Mutations in a minibinder against a YchJ-like domain

The target is a bacterial YchJ-like middle NTF2-like domain-containing protein.

Target sequence: MKDNTLCPCCSGNDYASCCLPILTDHALATTAELLMRSRYTAFVKQNTDHILRTWLAAKRPVSLNFDDHPVTWLGLVIHDTAQGGTKDNEGQVEFTATYIENGQLCSLKERSEFLKKDGLWYYDSGVCTVSTSKIERNSPCPCGSLKKFKKCCLNL

Starting binder sequence: DELNREVRRKLEEFAKKYGGRPDRMLEEAGGRPFTKEEIEEILNYFVRLNPAYSSIFRRLMERLRQ

The predicted pose of the binder on its target:
Amino acid sequence: MKDNTLCPCCSGNDYASCCLPILTDHALATTAELLMRSRYTAFVKQNTDHILRTWLAAKRPVSLNFDDHPVTWLGLVIHDTAQGGTKDNEGQVEFTATYIENGQLCSLKERSEFLKKDGLWYYDSGVCTVSTSKIERNSPCPCGSLKKFKKCCLNL
Amino acid sequence: DELNREVRRKLEEFAKKYGGRPDRMLEEAGGRPFTKEEIEEILNYFVRLNPAYSSIFRRLMERLRQ
């Protein structure tokens, strides 16, 4: 069962003291990992301004929208970091993000590159792999609601 | 061949929808076929635009690796 007060990024901290300040003030993401966590949370909250603002300018699209069949985010696990500390100018974060898309359970694993420019961390790029598996209609929903999948996330 | 055409068609669709980097990817290639490395970069980029494109990513990446 998912606690409404916890940050979507799965840090174990409350949203209000974890990603929310960063979504309000980009400079509070003092490490690459913090920026990565805030971007995941921005995807969960569909905060396109944060996603765009924190994307390296040469790599970003002009706009984003998730109107067509948004995914249901299930969680984030950070596996590793390389550099990306408060005194570094480059960093890597390896993670798996899990979500439901088109009735399937998806795991996106990526090793993302981050750069610090003018004192702020930006997402640059990454190489990902995606694996999927089927979710049985009558099984417990992966979201943790205690409802059957067909009565919960499949119905979205 | 067929893969190159499908990737180009999708990239053109995404350039219209999102703009920015997708526009530049098309401009840099002009009319020439994408290289394998370019296709990999493009497919990885699609997922970053919207995770809902992960099924397209998996399908086309499998074809590339064959």

All structures and binding outcomes here are computational predictions, and none has been measured.

What does R21I, in helix 2 of the starting binder, do to binding?

Result: It is predicted to be strongly deleterious. Arg21 rests against target Lys59 and forms a backbone hydrogen bond with target Arg60. The mutant has no reliable pose, so we can only guess that isoleucine's branching near the backbone fits poorly here. The starting design remains the template, meaning the best design so far.

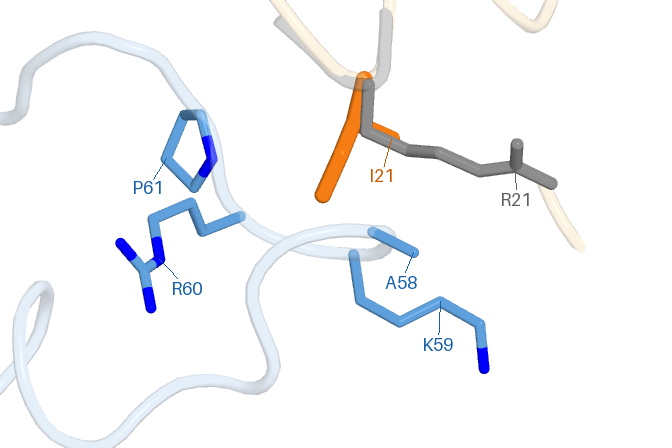
R21I overlaid on the template's pose near target Lys59 and Arg60, with the old side chain gray, the new one orange and target residues blue. Dashes in these pictures mark polar contacts in a single prediction; the text counts only contacts that most of the models share.

How does F57Y, which adds a hydroxyl in binder helix 4, fare?

Result: Predicted binding is stronger. Tyr57 keeps phenylalanine's packing on target Cys128 and Val130 and adds a hydrogen bond to the Cys128 backbone, plausibly anchoring the ring to that strand. Binder Asn50 also gains a bond to the backbone of target His69. This mutant becomes the template.

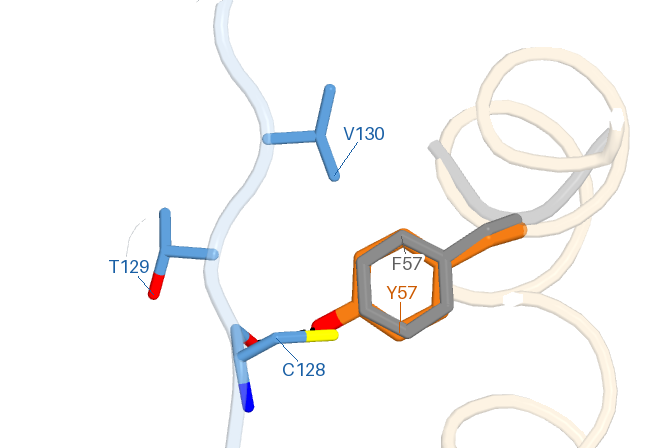
F57Y beside target Cys128 and Val130.

What about R21K, which keeps the positive charge?

Result: The mutation is computed to be unfavorable. Lys21 makes the same contacts as arginine, so local interactions do not explain this. Elsewhere some packing is gained, but the binder's Asn50 bond is lost, along with its packing of Ala52 on target Glu101 and Ser54 on target Val130. Arg21 stays.

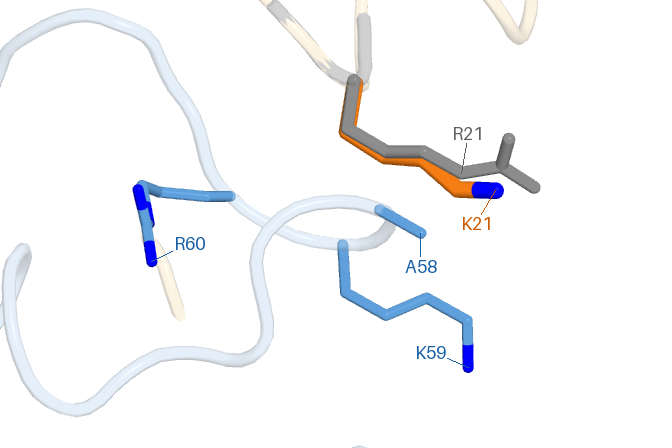
R21K beside target Lys59 and Arg60.

What happens with P51E, at the start of binder helix 4?

Result: Predicted binding is much weaker. Pro51 nestles against target Val71, Trp73 and Tyr99, and its backbone hydrogen-bonds to Tyr99. No credible pose emerges with glutamate, whose charge probably suits this nonpolar patch less than a compact ring does. The template is unchanged.

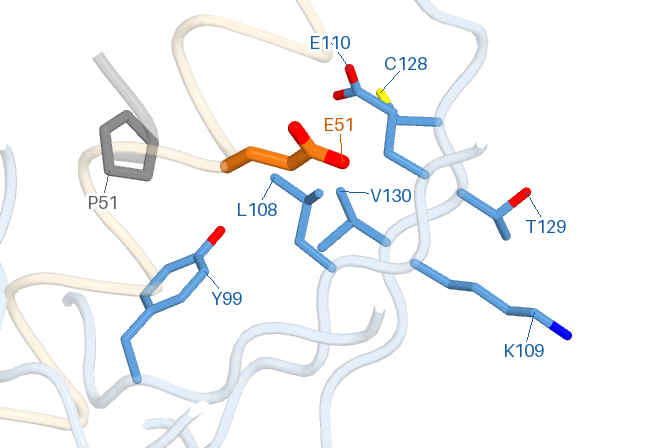
P51E overlaid on the template's pose, with target Tyr99, Leu108 and Glu110.

How do R21P+L49I, in binder helices 2 and 3, behave together?

Result: The pair is predicted to be deleterious. Pro21 lies against target Lys59 and Arg60 but, lacking an amide hydrogen, loses the backbone bond. Ile49 gives up leucine's packing on target Pro61 and only grazes its surroundings. Binder Tyr45 and Arg48 also leave target Trp55, despite some new packing elsewhere. Either mutation could be responsible, and neither is kept.

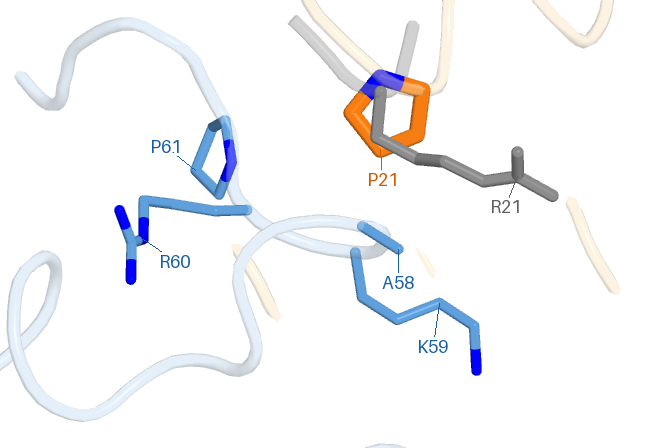
R21P, from the double mutant, beside target Lys59, Arg60 and Pro61.

What is the effect of Y45A in binder helix 3?

Result: It is computed to be highly unfavorable. Tyr45 leans on target Trp55 and hydrogen-bonds to the backbone of target Lys59. Alanine's methyl group can replace neither the ring nor the hydroxyl, and the mutant's placement is uncertain. Tyr45 stays.

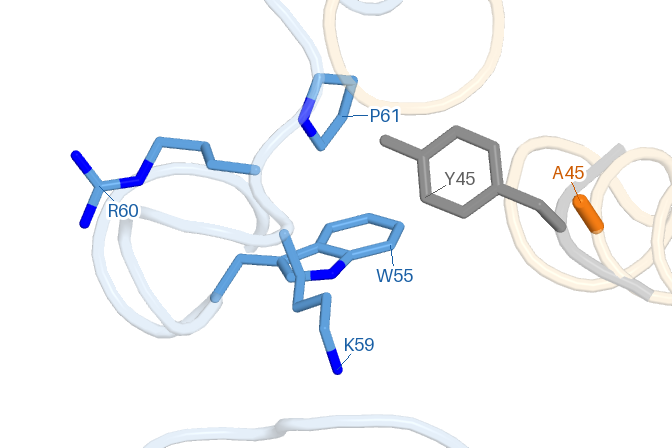
Y45A near target Trp55, Lys59 and Pro61.

And N50Y, in the loop between binder helices 3 and 4?

Result: Binding is predicted to weaken sharply. Asn50 touches target Phe66 and hydrogen-bonds to the backbone of target His69. The mutant has no dependable pose, perhaps because this short turn needs a small polar residue. The template stands.

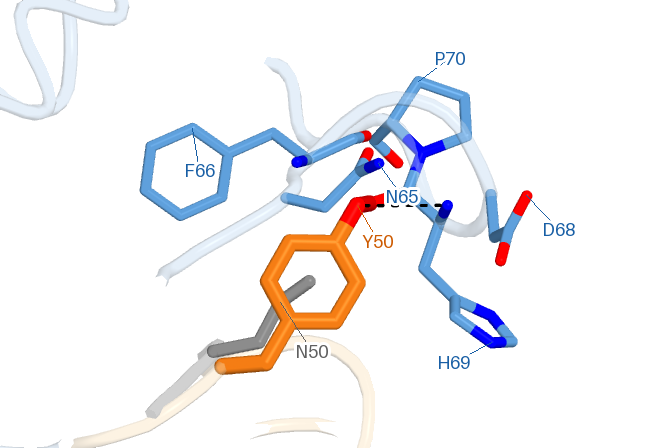
N50Y near target Phe66 and His69.

How does the binder respond to S54H in helix 4?

Result: This mutation is predicted to be beneficial. Ser54 hydrogen-bonds to target Tyr99 and contacts target Val130. His54 bonds to target Glu101 instead, and packs against Glu101, Cys106 and Val130. Its polar ring seems to fill more space while offering the acid a partner. Binder Arg24 also gains packing on target Ala58. The template now carries F57Y+S54H.

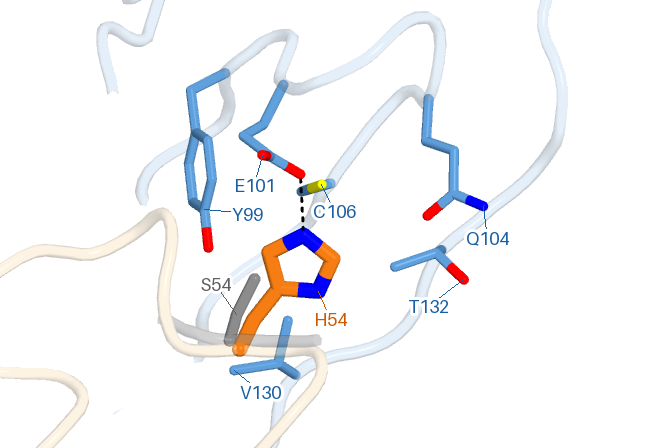
S54H among target Tyr99, Glu101, Cys106 and Val130.

What comes of R21Y+Y57H, in binder helices 2 and 4?

Result: Predicted binding is stronger. Tyr21 preserves arginine's contacts with target Lys59 and Arg60 while removing a positive charge beside them. His57 still packs on target Cys128 but lacks tyrosine's hydrogen bond. Binder Asn44 and Val47 gain packing on target Val127 and Leu108, respectively, while binder Gly19, Arg24 and Arg48 lose contacts. Reduced repulsion may help, but the two mutations' contributions cannot be separated. Both enter the template.

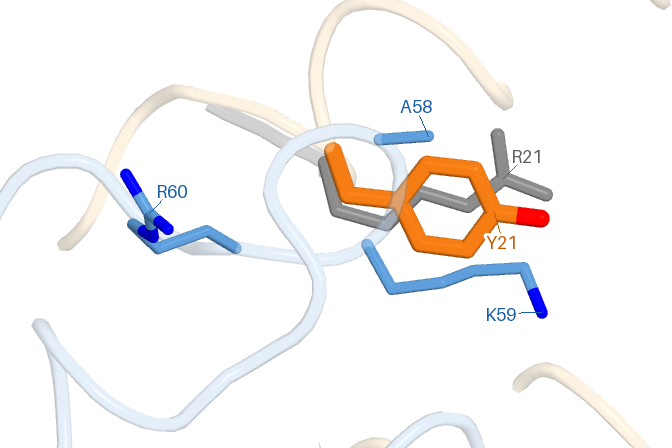
R21Y, from the double mutant, beside target Lys59 and Arg60.

What does Y45F, which removes a hydroxyl from binder helix 3, change?

Result: It is predicted to be about neutral. Phe45 loses the bond to the backbone of target Lys59, but stays on target Trp55 and adds packing on Pro61. Set beside Y45A, this suggests that the ring matters more than the hydroxyl. The template retains Tyr45.

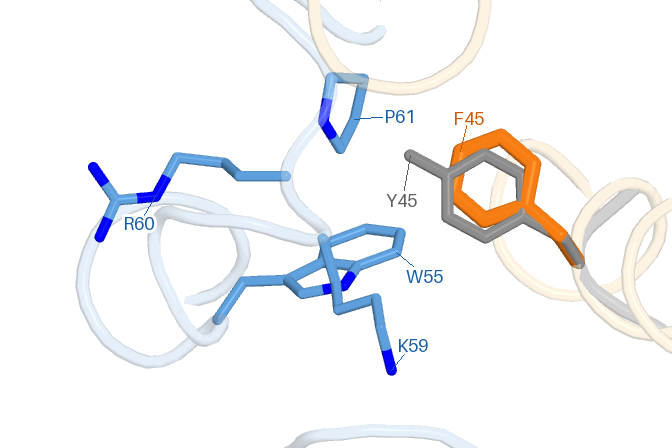
Y45F beside target Trp55, Lys59 and Pro61.

How does L49Y, a turn further along that helix, fare?

Result: The mutation is computed to be very unfavorable. Leu49 sits against target Pro61, whereas the tyrosine mutant cannot be placed with confidence. Leucine's shape may fit a space that a larger, polar-tipped ring does not. Leu49 stays.

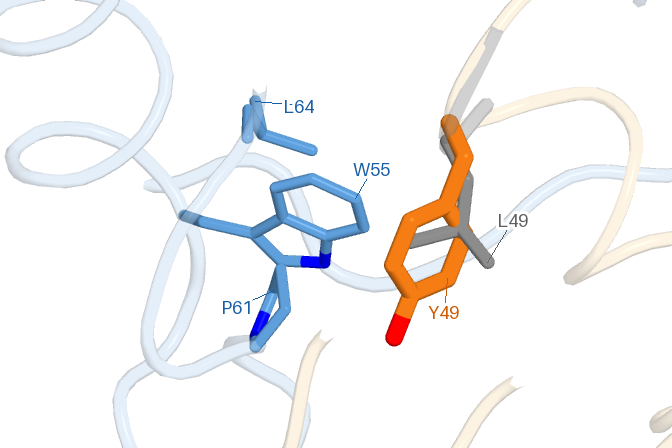
L49Y near target Trp55, Pro61 and Leu64.

What happens when Y18D+L49R puts charges into binder helices 1 and 3?

Result: Predicted binding is far weaker. Asp18 keeps tyrosine's backbone bonds to target Val62 and Ser63, but packs on Pro61 instead of Leu64. Arg49 loses leucine's contact with Pro61 and only brushes nearby, mostly nonpolar target residues. Binder Asn44 and Tyr45 also lose their bonds to the target backbone, though a few contacts form elsewhere. Either charge could be costly on this hydrophobic surface, and neither is carried forward.

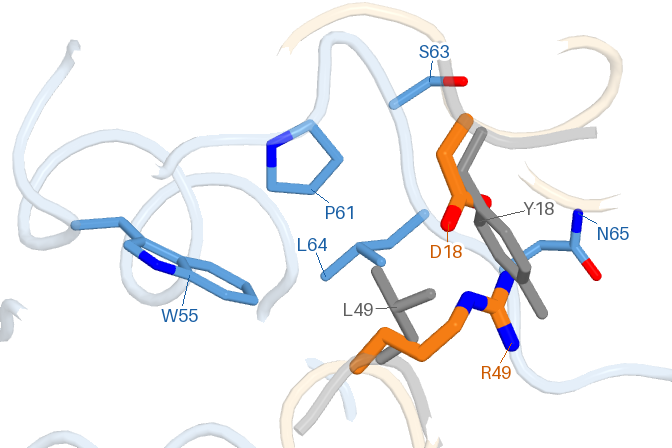
Y18D+L49R near target Trp55, Pro61, Ser63 and Leu64.

What does Y18E do on its own?

Result: It is predicted to be strongly deleterious. Glu18 maintains the backbone bonds to target Val62 and Ser63, but its side chain lies on Ser63 rather than Leu64. Binder Asn50 and Tyr53 also lose packing on target Phe66 and His69, respectively. Backbone pairing apparently cannot make up for the missing ring, so Tyr18 stays.

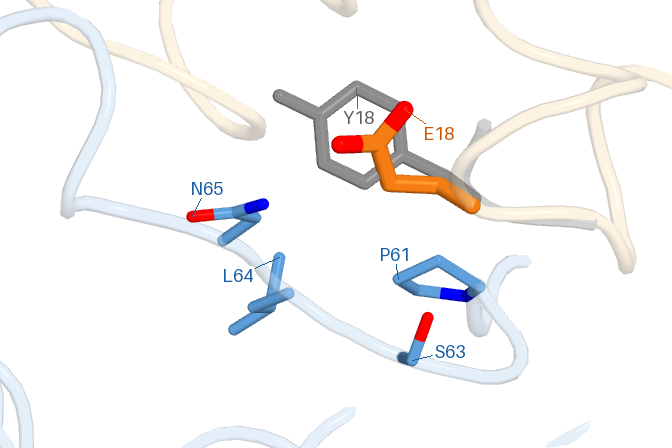
Y18E beside target Ser63 and Leu64.

What about G20V+P51L, in the binder's first loop and helix 4?

Result: The combination is computed to be highly unfavorable. Gly20 only skims target Arg60, Pro61 and Val62, while Pro51 occupies the patch around target Trp73. Valine may strain the turn, and leucine may be too bulky or flexible to replace proline. With no trustworthy pose and two changes at once, the cause remains open. The template is unchanged.

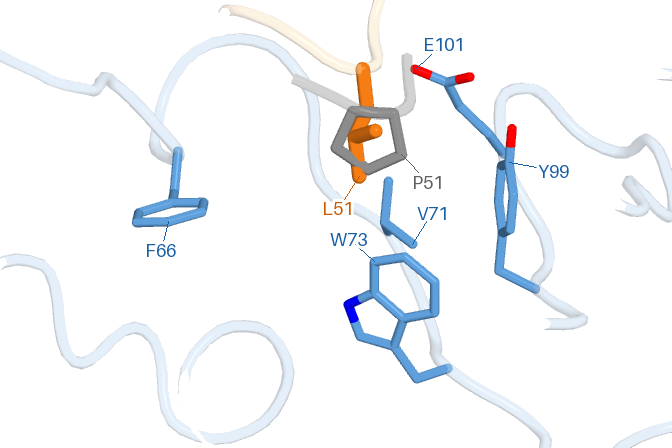
P51L, from the double mutant, near target Val71, Trp73 and Tyr99.

How does P51K, with a positive charge at that position, behave?

Result: Binding is predicted to be much weaker. As with glutamate, no convincing pose replaces the one in which proline meets target Val71, Trp73 and Tyr99. Since opposite charges fare alike, the likelier issue is the loss of a rigid, nonpolar ring at the start of the helix. Pro51 stays.

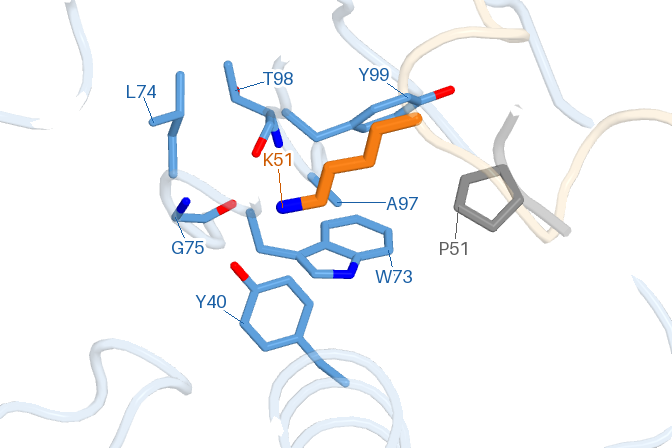
P51K overlaid on the template's pose near target Trp73 and Tyr99.

And Y18Q, a polar but uncharged replacement in binder helix 1?

Result: It is predicted to be severely deleterious. Like glutamate, Gln18 keeps the backbone bonds but trades target Leu64 for Ser63, and binder Asn50 and Tyr53 again lose packing. Negative charge alone therefore seems an insufficient explanation, since every replacement tried here gives up the contact with Leu64. The template stands.

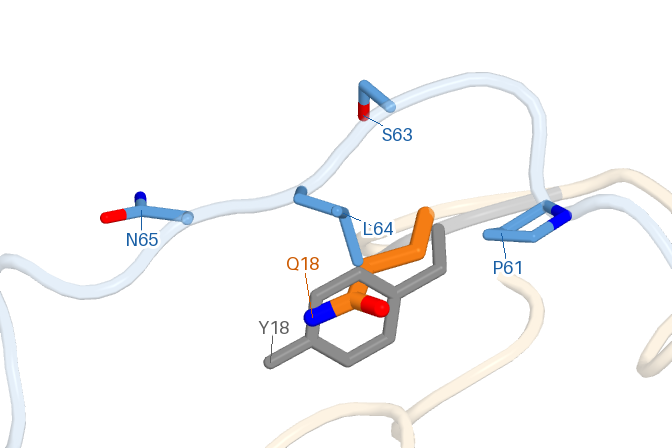
Y18Q beside target Ser63 and Leu64.

The best design overall is the mutant made by R21Y+Y57H. Relative to the start it carries R21Y+S54H+F57H, its predicted binding is much stronger, and its interface is modelled with confidence.

Final binder sequence: DELNREVRRKLEEFAKKYGGYPDRMLEEAGGRPFTKEEIEEILNYFVRLNPAYHSIHRRLMERLRQ

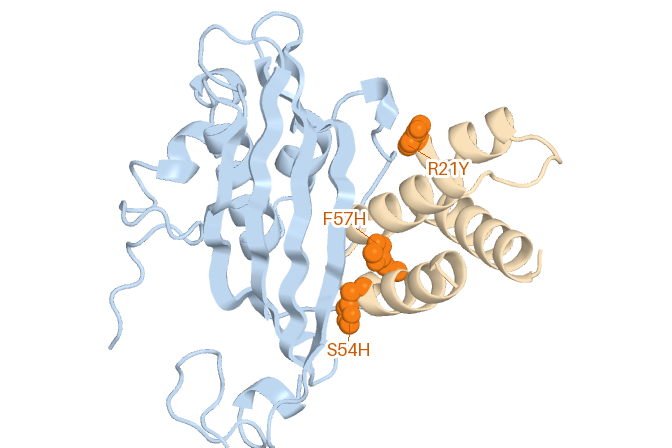
The final complex, with the target pale blue, the binder pale orange and side chains that differ from the start as orange spheres.

What, then, does this target want? Along its stretch from Trp55 to Leu64, the predictions favor backbone pairing supported by side-chain packing: binder Tyr18 on target Leu64, binder Leu49 on target Pro61, and tyrosine or phenylalanine at binder position 45 on target Trp55. They also favor a small polar Asn50 in the binder, followed by Pro51 against target Val71, Trp73 and Tyr99.

Across the target's strands, the predictions favor binder His54 reaching target Glu101 and a ring at binder position 57 on target Cys128. Tyrosine there outperforms phenylalanine, while His57 and Tyr21 are supported only as a pair. The final model also has salt bridges from binder Lys17 to target Asp68 and from binder Arg48 to target Glu110, though no mutant tests them.

In the binder, the predictions argue against acids or glutamine at position 18, isoleucine or lysine at 21, alanine at 45, tyrosine at 49 or 50, and either charge at 51.